Scientist: The target is the thiol:disulfide interchange protein TlpA from Pseudomonadota: MAFAKTPGEVAVGAVLPDATMTGLTVPYRKLSDFRGKPLIINVWASWCGPCRAEMGSLERLSRLKGASQFTLIGISTDDHPEAALVFVQRTGTSFGHFIDQRLVLENMLGADRLPLTVLVDAQGRVVDKIVGAREWDSPESLKLIGKAFRIRL

The starting minibinder is: MDIQERLALARMYEILKEYGLEGQVPKKFKEFREFYKENKGKMSPEDIREKFLWLLRREIYREYVQ

Backbone model:
């Protein structure tokens, strides 16, 4: 293999190890704090045009009635919070964002290309990884999420 | 030197100095200028700078931390 996607990438089907996530717009949390409920992790960077382009659809997804059935978080891969905070302000998202300044989360999740969206079940198992921008509130995306989490949206 | 080049130079010095690699600054700045030329017109100047610095951190991590 010439190169793995990232060092220590957790494969689809495996349980994410616990990790501390530095807060960007919210206080710090551990990944294990989100167990008990399906979790959507959106990995982004302030320079990433396609990341910016999809944020509106993630916000609309987060506002759906059925969205109470999962948690949505963003993880910035920026090395400094200033550019990441400007990005969040300009995209206007209301869900919580964290920042991964030490590459731990991006390597674990396999974020060598952005945006990356990782679907994690209530037990902390990676169910799916979607690379690239998407209309997250589209019927196709709602079907994808509903199937992955075994929920109705 | 324009503002994006000055900001990139300052930031890459900080990144490289953290690992004792400040001697590589001239080489990395030359790489930045080439990267900027390749991406001009495709990305904003600020996004070009930030993407290069993002890539630089991963390069260093893979070679010197891993």
């Amino acid at each position: 293999m010439a190169f793995a996607k990232t060092p220590g990438e957790v494969a689809v089907g495996a349980v994410l190890p616990d990790a501390t996530m530095t807060g960007l717009t919210v206080p710090y949390r551990k990944l294990s704090d989100f167990r008990g409920k399906p979790l959507i992790i959106n990995v982004w960077a302030s320079w990433c045009g396609p990341c910016r382009a999809e944020m509106g659809s993630l916000e609309r997804l987060s506002r759906l009635k059925g969205a109470s059935q999962f948690t949505l978080i963003g993880i910035s891969t920026d090395d400094h919070p200033e550019a990441a905070l400007v990005f969040v302000q300009r995209t206007g998202t209301s869900f919580g964002h964290f920042i991964d300044q030490r590459l731990v989360l991006e390597n674990m999740l396999g974020a060598d290309r952005l945006p990356l969206t990782v679907l994690v079940d209530a037990q902390g198992r990676v169910v799916d990884k979607i690379v690239g921008a998407r209309e997250w509130d589209s019927p196709e995306s709602l079907k994808l999420i509903g199937k992955a989490f075994r929920i109705r949206l | 030197m324009d503002i994006q080049e000055r900001l990139a130079l300052a930031r890459m010095y900080e990144i490289l100095k953290e690992y004792g690699l400040e001697g590589q600054v001239p080489k990395k700045f030359k790489e930045f200028r080439e990267f900027y030329k390749e991406n001009k017109g495709k990305m904003s100047p600020e996004d070009i700078r930030e993407k290069f610095l993002w890539l630089l951190r991963r390069e260093i991590y893979r070679e010197y931390v891993q």

Colleague: All structures and outcomes here are computed, with each effect inferred by comparing predicted interfaces rather than measured.

Scientist: The first candidate is R58W. In the binder's third helix, Arg58 hydrogen-bonds to the target's Thr77 backbone, touches Leu103 and forms a salt bridge with Glu106. How does the replacement alter the interaction?

Colleague: The predicted interaction is diminished, so the starting design remains our template. Tryptophan lies against target Leu103, Glu106, Asn107 and Asp112, but makes neither polar link. A bulky ring probably suits this largely polar patch poorly.

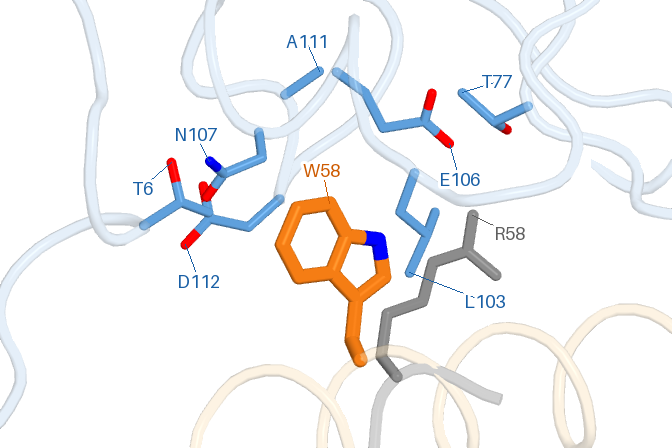
R58W near target Thr77, Leu103 and Glu106, with the old side chain gray, the new one orange and target residues blue. Here and below, any dashes link polar atoms that lie close in one sampled model; only those that persist from model to model count as bonds in the text.

Scientist: On the same helix, Arg57 pairs with target Asp79, touches Leu103 and hydrogen-bonds to the Gln101 backbone. Which direction does binding move with R57K?

Colleague: Upward, in the prediction, and this becomes the template. Lysine gives up Leu103 but keeps the salt bridge and backbone bond, while binder Glu50 gains contact with target Ala83. Perhaps the slimmer side chain delivers the same charge with an easier fit.

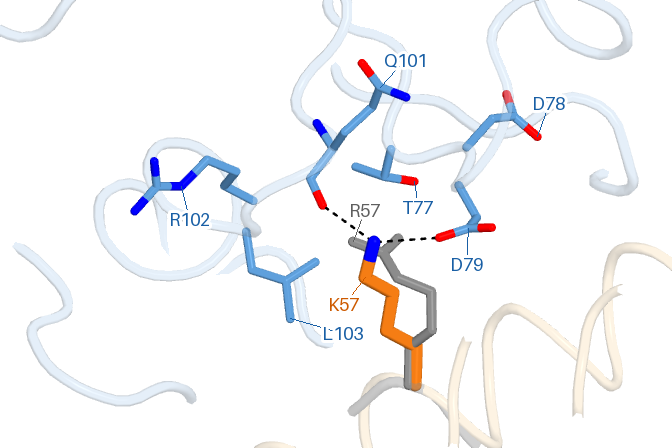
R57K beside target Asp79, Gln101 and Leu103.

Scientist: That Glu50 rests against target Trp47 and Ala83, close to the similarly charged Asp78. Should E50M go into affinity maturation?

Colleague: Not on this evidence; it is predicted to undermine binding. Methionine removes the charge but touches only Trp47, and binder Arg11 loses its salt bridge to target Asp79. In this template, those losses may outweigh any relief from repulsion.

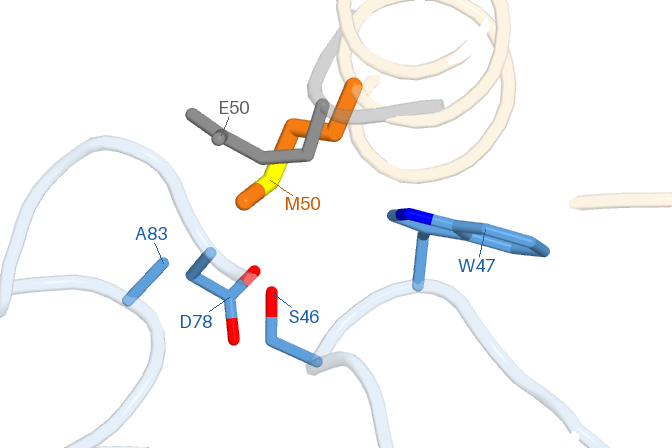
E50M with target Trp47, Asp78 and Ala83.

Scientist: Binder Lys51, next to Glu50, also leans on target Trp47. What is the net effect of E50I/K51F?

Colleague: A large predicted loss in binding. The candidate has no reliable modelled placement, so there are no contacts to interpret, and neither replacement can be blamed individually.

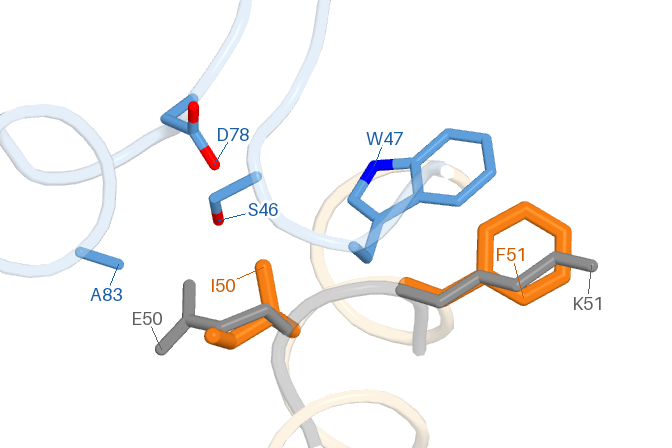
E50I/K51F near target Ser46, Trp47, Asp78 and Ala83.

Scientist: The template's Lys57 links to target Asp79 and the Gln101 backbone. Is it a worse binder after K57E?

Colleague: Yes, it is expected to bind far worse. Glutamate loses both links and puts negative charge beside Asp79. Binder Arg58 now pairs with that aspartate, while Arg11 stops doing so. Charge repulsion is the likely cause.

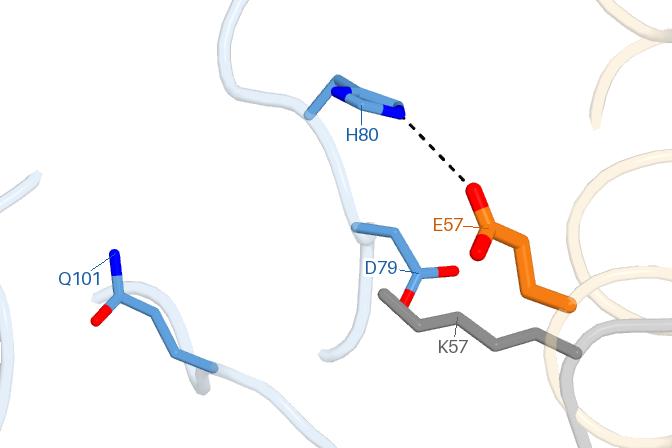
K57E facing target Asp79, His80 and Gln101.

Scientist: Binder Arg58 still bonds to the target's Thr77 backbone and Glu106. Does R58Q improve recognition?

Colleague: Yes, predicted recognition improves, and R58Q joins R57K in the template. Glutamine hydrogen-bonds to Glu106, while elsewhere binder Arg11 settles against target Asp79 and binder Arg49 bonds to target His80. A smaller polar residue may let the helix seat better than arginine or tryptophan does.

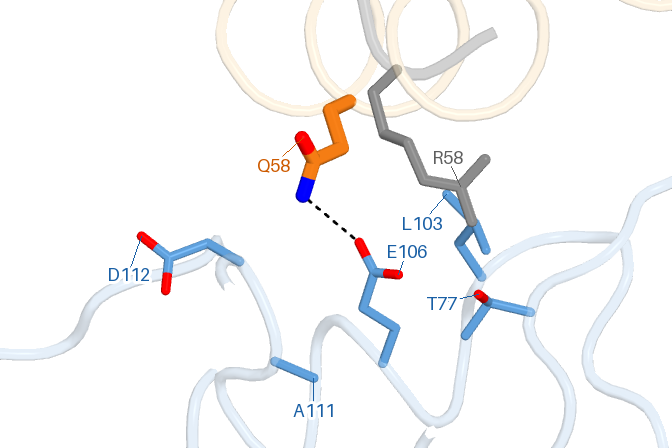
R58Q among target Thr77, Leu103 and Glu106.

Scientist: Binder Glu50 now touches target Trp47 and Ala83 and hydrogen-bonds with Asp79 and His80, still near Asp78. Binder Leu53, on the same helix, touches Asp79. How does E50M/L53I alter the interaction?

Colleague: The modelled interaction is enhanced, and both enter the template. Met50 covers Trp47 and Ala83, and Ile53 stays against Asp79. The His80 contacts go, but binder Tyr19 bonds to target Arg102 and binder Arg62 meets target Pro7. Shedding a charge beside the aspartates may pay off here. Since E50M alone fared worse earlier, the difference could lie in Ile53, Gln58 or the combination.

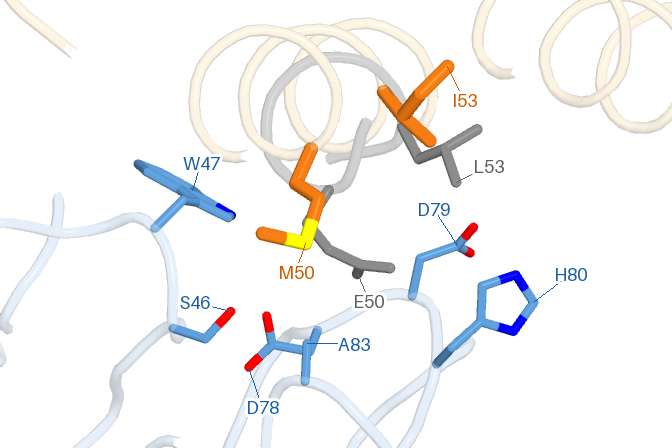
E50M/L53I with target Trp47, Asp78, Asp79, His80 and Ala83.

Scientist: Besides meeting target Pro7, Arg62, late in the binder's third helix, forms a salt bridge with Glu106. Which way does binding move with R62V?

Colleague: Sharply downward, by prediction, with no dependable docked arrangement. Valine is short and uncharged, so it presumably cannot supply arginine's reach or its pairing with the glutamate.

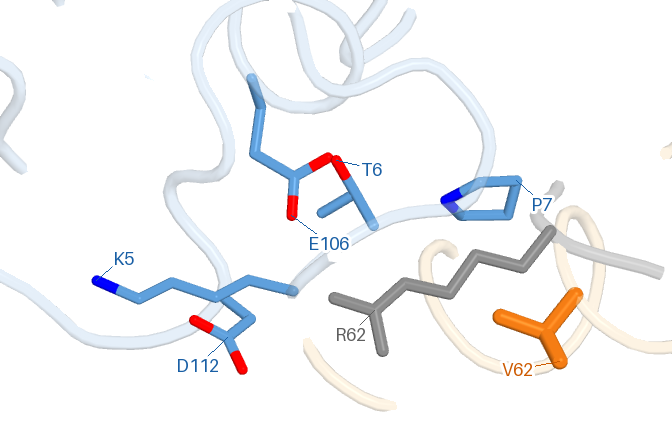
R62V laid onto the earlier design's pose, near target Pro7 and Glu106.

Scientist: Binder Lys57 currently touches target Leu103 as well as linking to Asp79 and Gln101. Does K57W belong in affinity maturation?

Colleague: No, it is predicted to undermine binding severely. Tryptophan hydrogen-bonds to Asp79 and touches target Arg102 and Leu103, but the salt bridge and Gln101 bond disappear. Binder Tyr19 and Tyr61 also lose Arg102. Extra bulk apparently cannot stand in for positive charge.

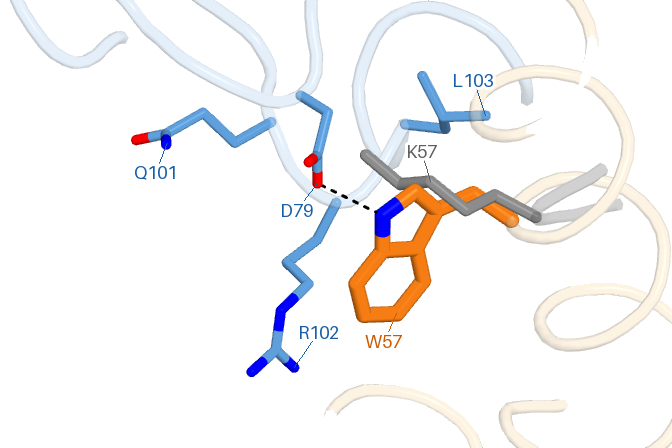
K57W among target Asp79, Gln101, Arg102 and Leu103.

Scientist: What is the net effect of K51I, where the binder's lysine lies along target Trp47?

Colleague: A large net loss in computed binding, and the complex cannot be modelled with confidence. Lysine's long, flexible chain may fit the ring in a way branched isoleucine cannot, though that lone contact hardly explains so large a drop.

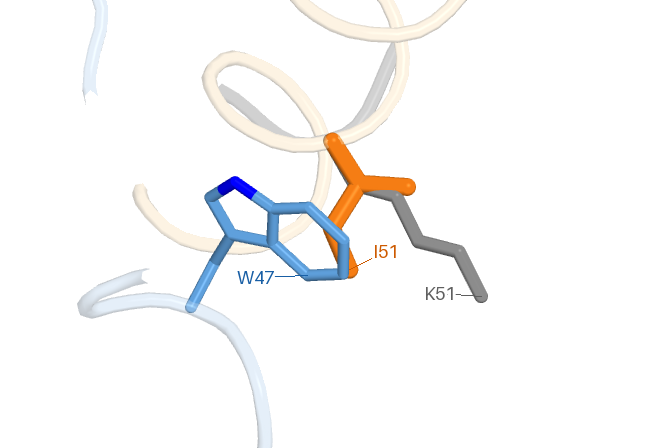
K51I laid onto the earlier design's pose, beside target Trp47.

Scientist: From the binder's first helix, Arg11 rests against target Asp79 and forms a salt bridge with it. Is the binder worse after R11H?

Colleague: Yes, far worse in the prediction. Histidine still hydrogen-bonds to Asp79, but binder Met50 loses target Ala83 and binder Ile53 loses Asp79. A shorter, mostly neutral side chain seems a poor substitute for the charged one.

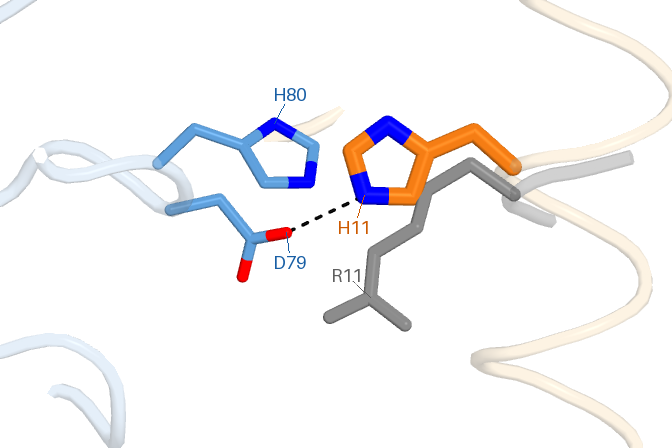
R11H next to target Asp79 and His80.

Scientist: Trp54, midway along the binder's third helix, nestles against target Trp47, Thr77 and Leu114 and hydrogen-bonds to Thr77. Does W54H improve recognition?

Colleague: No, predicted recognition worsens greatly. Histidine keeps Trp47 and picks up target Leu103 and a bond to Glu106, but leaves Thr77 and Leu114. It is probably too small and polar for this hydrophobic spot.

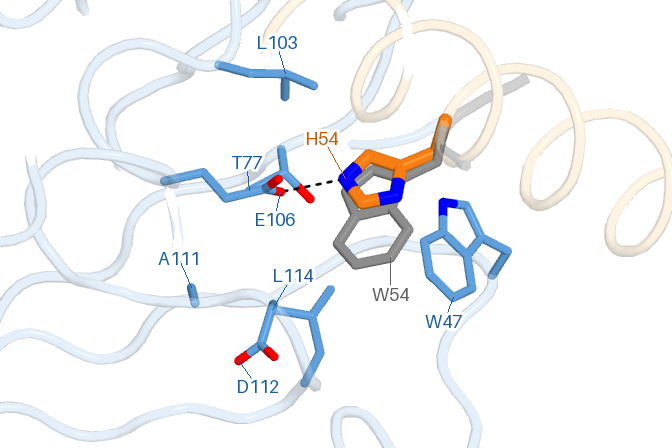
W54H among target Trp47, Thr77, Leu103, Glu106 and Leu114.

Scientist: How does R11N, replacing the binder arginine paired with target Asp79, alter the interaction?

Colleague: The computed interaction is greatly diminished. Asparagine only grazes target Asp79 and His80, and binder Tyr19 and Tyr61 lose target Arg102. Polarity without length or charge appears insufficient.

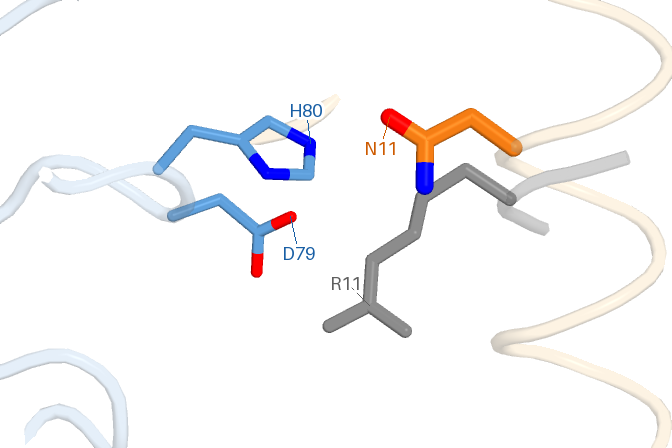
R11N near target Asp79 and His80.

Scientist: And which direction does binding move with K57L, at the binder lysine that meets target Asp79, Gln101 and Leu103?

Colleague: Steeply downward in the model, which finds no trustworthy placement. Leucine can form neither the salt bridge nor the backbone bond, consistent with this position needing a positive group.

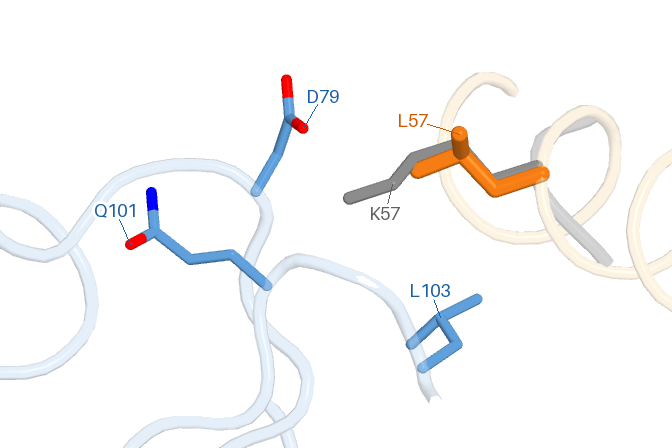
K57L laid onto the earlier design's pose, by target Asp79, Gln101 and Leu103.

Scientist: Binder Arg11 pairs with target Asp79, and binder Arg62 with target Glu106 beside Pro7. Should R11M/R62F go into affinity maturation?

Colleague: No, it is expected to damage binding badly, and where the binder would sit is uncertain. Neither hydrophobic residue can form a salt bridge, a plausible cause, though their shares cannot be separated.

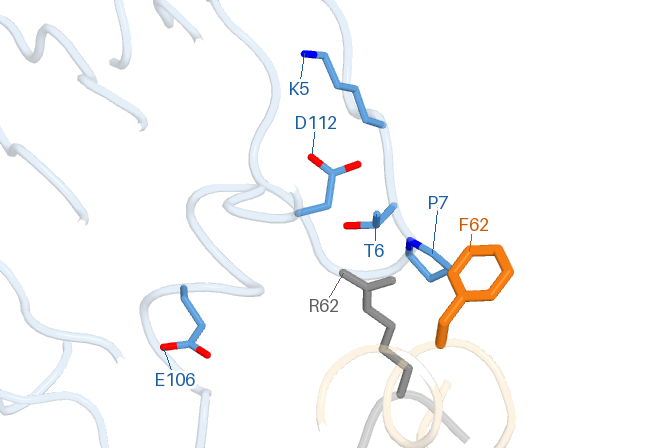
R62F, from the R11M/R62F candidate, near target Pro7 and Glu106.

Scientist: What is the net effect of R11E, which reverses the binder charge facing target Asp79?

Colleague: A large predicted loss. Glutamate merely brushes target His80, and binder Tyr19, Met50 and Ile53 all lose contacts. The aspartate likely repels it.

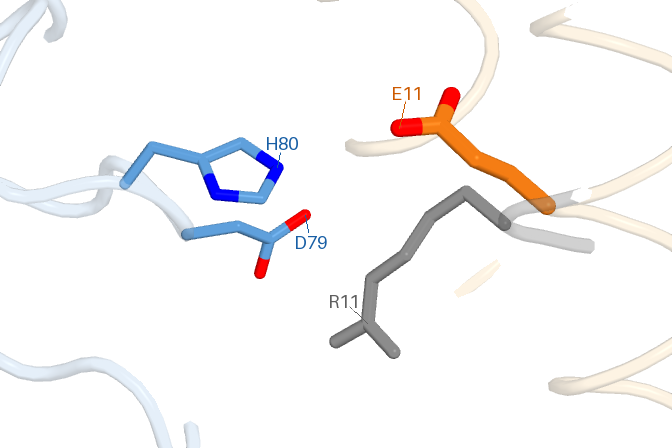
R11E by target Asp79 and His80.

Scientist: Asp47, early in the binder's third helix, touches target Trp47 and forms a salt bridge with target Arg52. Is the binder worse after D47Q?

Colleague: Yes, it is predicted to bind far worse. Glutamine keeps Trp47 but loses Arg52, and binder Tyr19, Met50 and Ile53 again shed contacts. The charge pair may anchor this end of the helix.

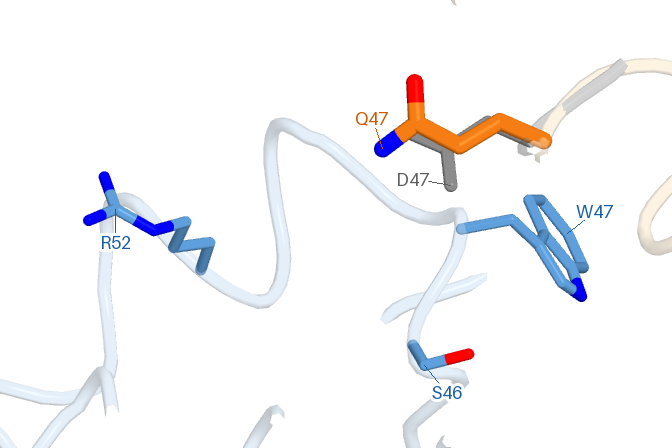
D47Q with target Ser46, Trp47 and Arg52.

Scientist: In the binder's first helix, Arg11 pairs with target Asp79 and Glu18 with target Arg102. Does R11L/E18D improve recognition?

Colleague: No, modelled recognition worsens sharply. Neither new residue holds a consistent contact. Aspartate may be too short to reach Arg102, but since other Arg11 replacements are so costly alone, the effect of E18D is unresolved.

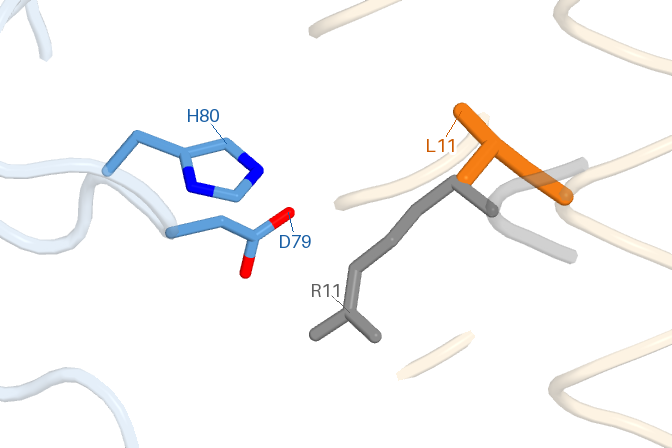
R11L, from the R11L/E18D candidate, near target Asp79 and His80.

Scientist: How does W54F alter the interaction, given binder Trp54's contacts with target Trp47, Thr77 and Leu114 and its hydrogen bond to Thr77?

Colleague: The predicted interaction is essentially unaltered, so the template keeps tryptophan. Phenylalanine retains those neighbors and adds target Leu103, without the hydrogen bond, while binder Gln58 bonds to the target's Asp112 backbone. Set beside histidine, this suggests that a hydrophobic ring matters more than the bond to Thr77.

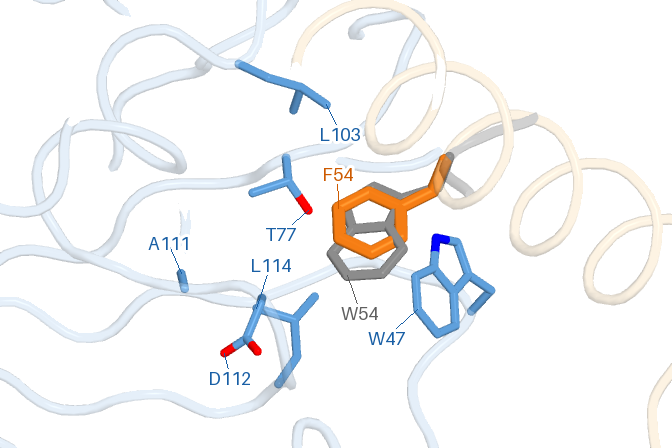
W54F among target Trp47, Thr77, Leu103 and Leu114.

Scientist: Which design is best overall?

Colleague: The one carrying E50M/L53I/R57K/R58Q, predicted to bind far better than the start, with a confidently modelled interface: MDIQERLALARMYEILKEYGLEGQVPKKFKEFREFYKENKGKMSPEDIRMKFIWLLKQEIYREYVQ

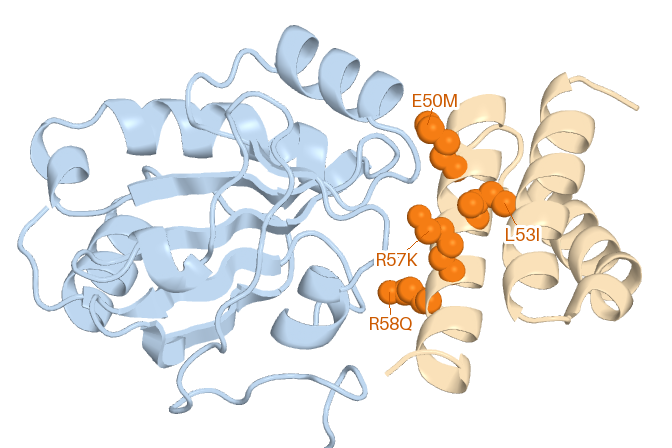
The final complex, with the target pale blue, the binder pale orange and side chains that differ from the start as orange spheres.

Scientist: What does this target want from a binder?

Colleague: The predictions favor a hydrophobic center surrounded by matched charges. Binder position 54 needs a nonpolar aromatic ring, tryptophan or phenylalanine, against target Trp47, Thr77 and Leu114, with flexible Lys51 alongside Trp47. Target Asp79 wants positive partners: arginine at binder position 11 and lysine, in preference to arginine, at 57. Binder Asp47 pairs with target Arg52, and binder Arg62 with target Glu106, which also favors modest, polar glutamine at binder position 58. Met50 and Ile53 are favored as a pair in that setting. Binder Glu18, Tyr19 and Tyr61 meet target Arg102, though none is varied alone.

The predictions argue against neutralizing or reversing the charges facing Asp79, removing those at binder positions 47 and 62, and placing tryptophan at 57 or 58, histidine at 54 or isoleucine at 51.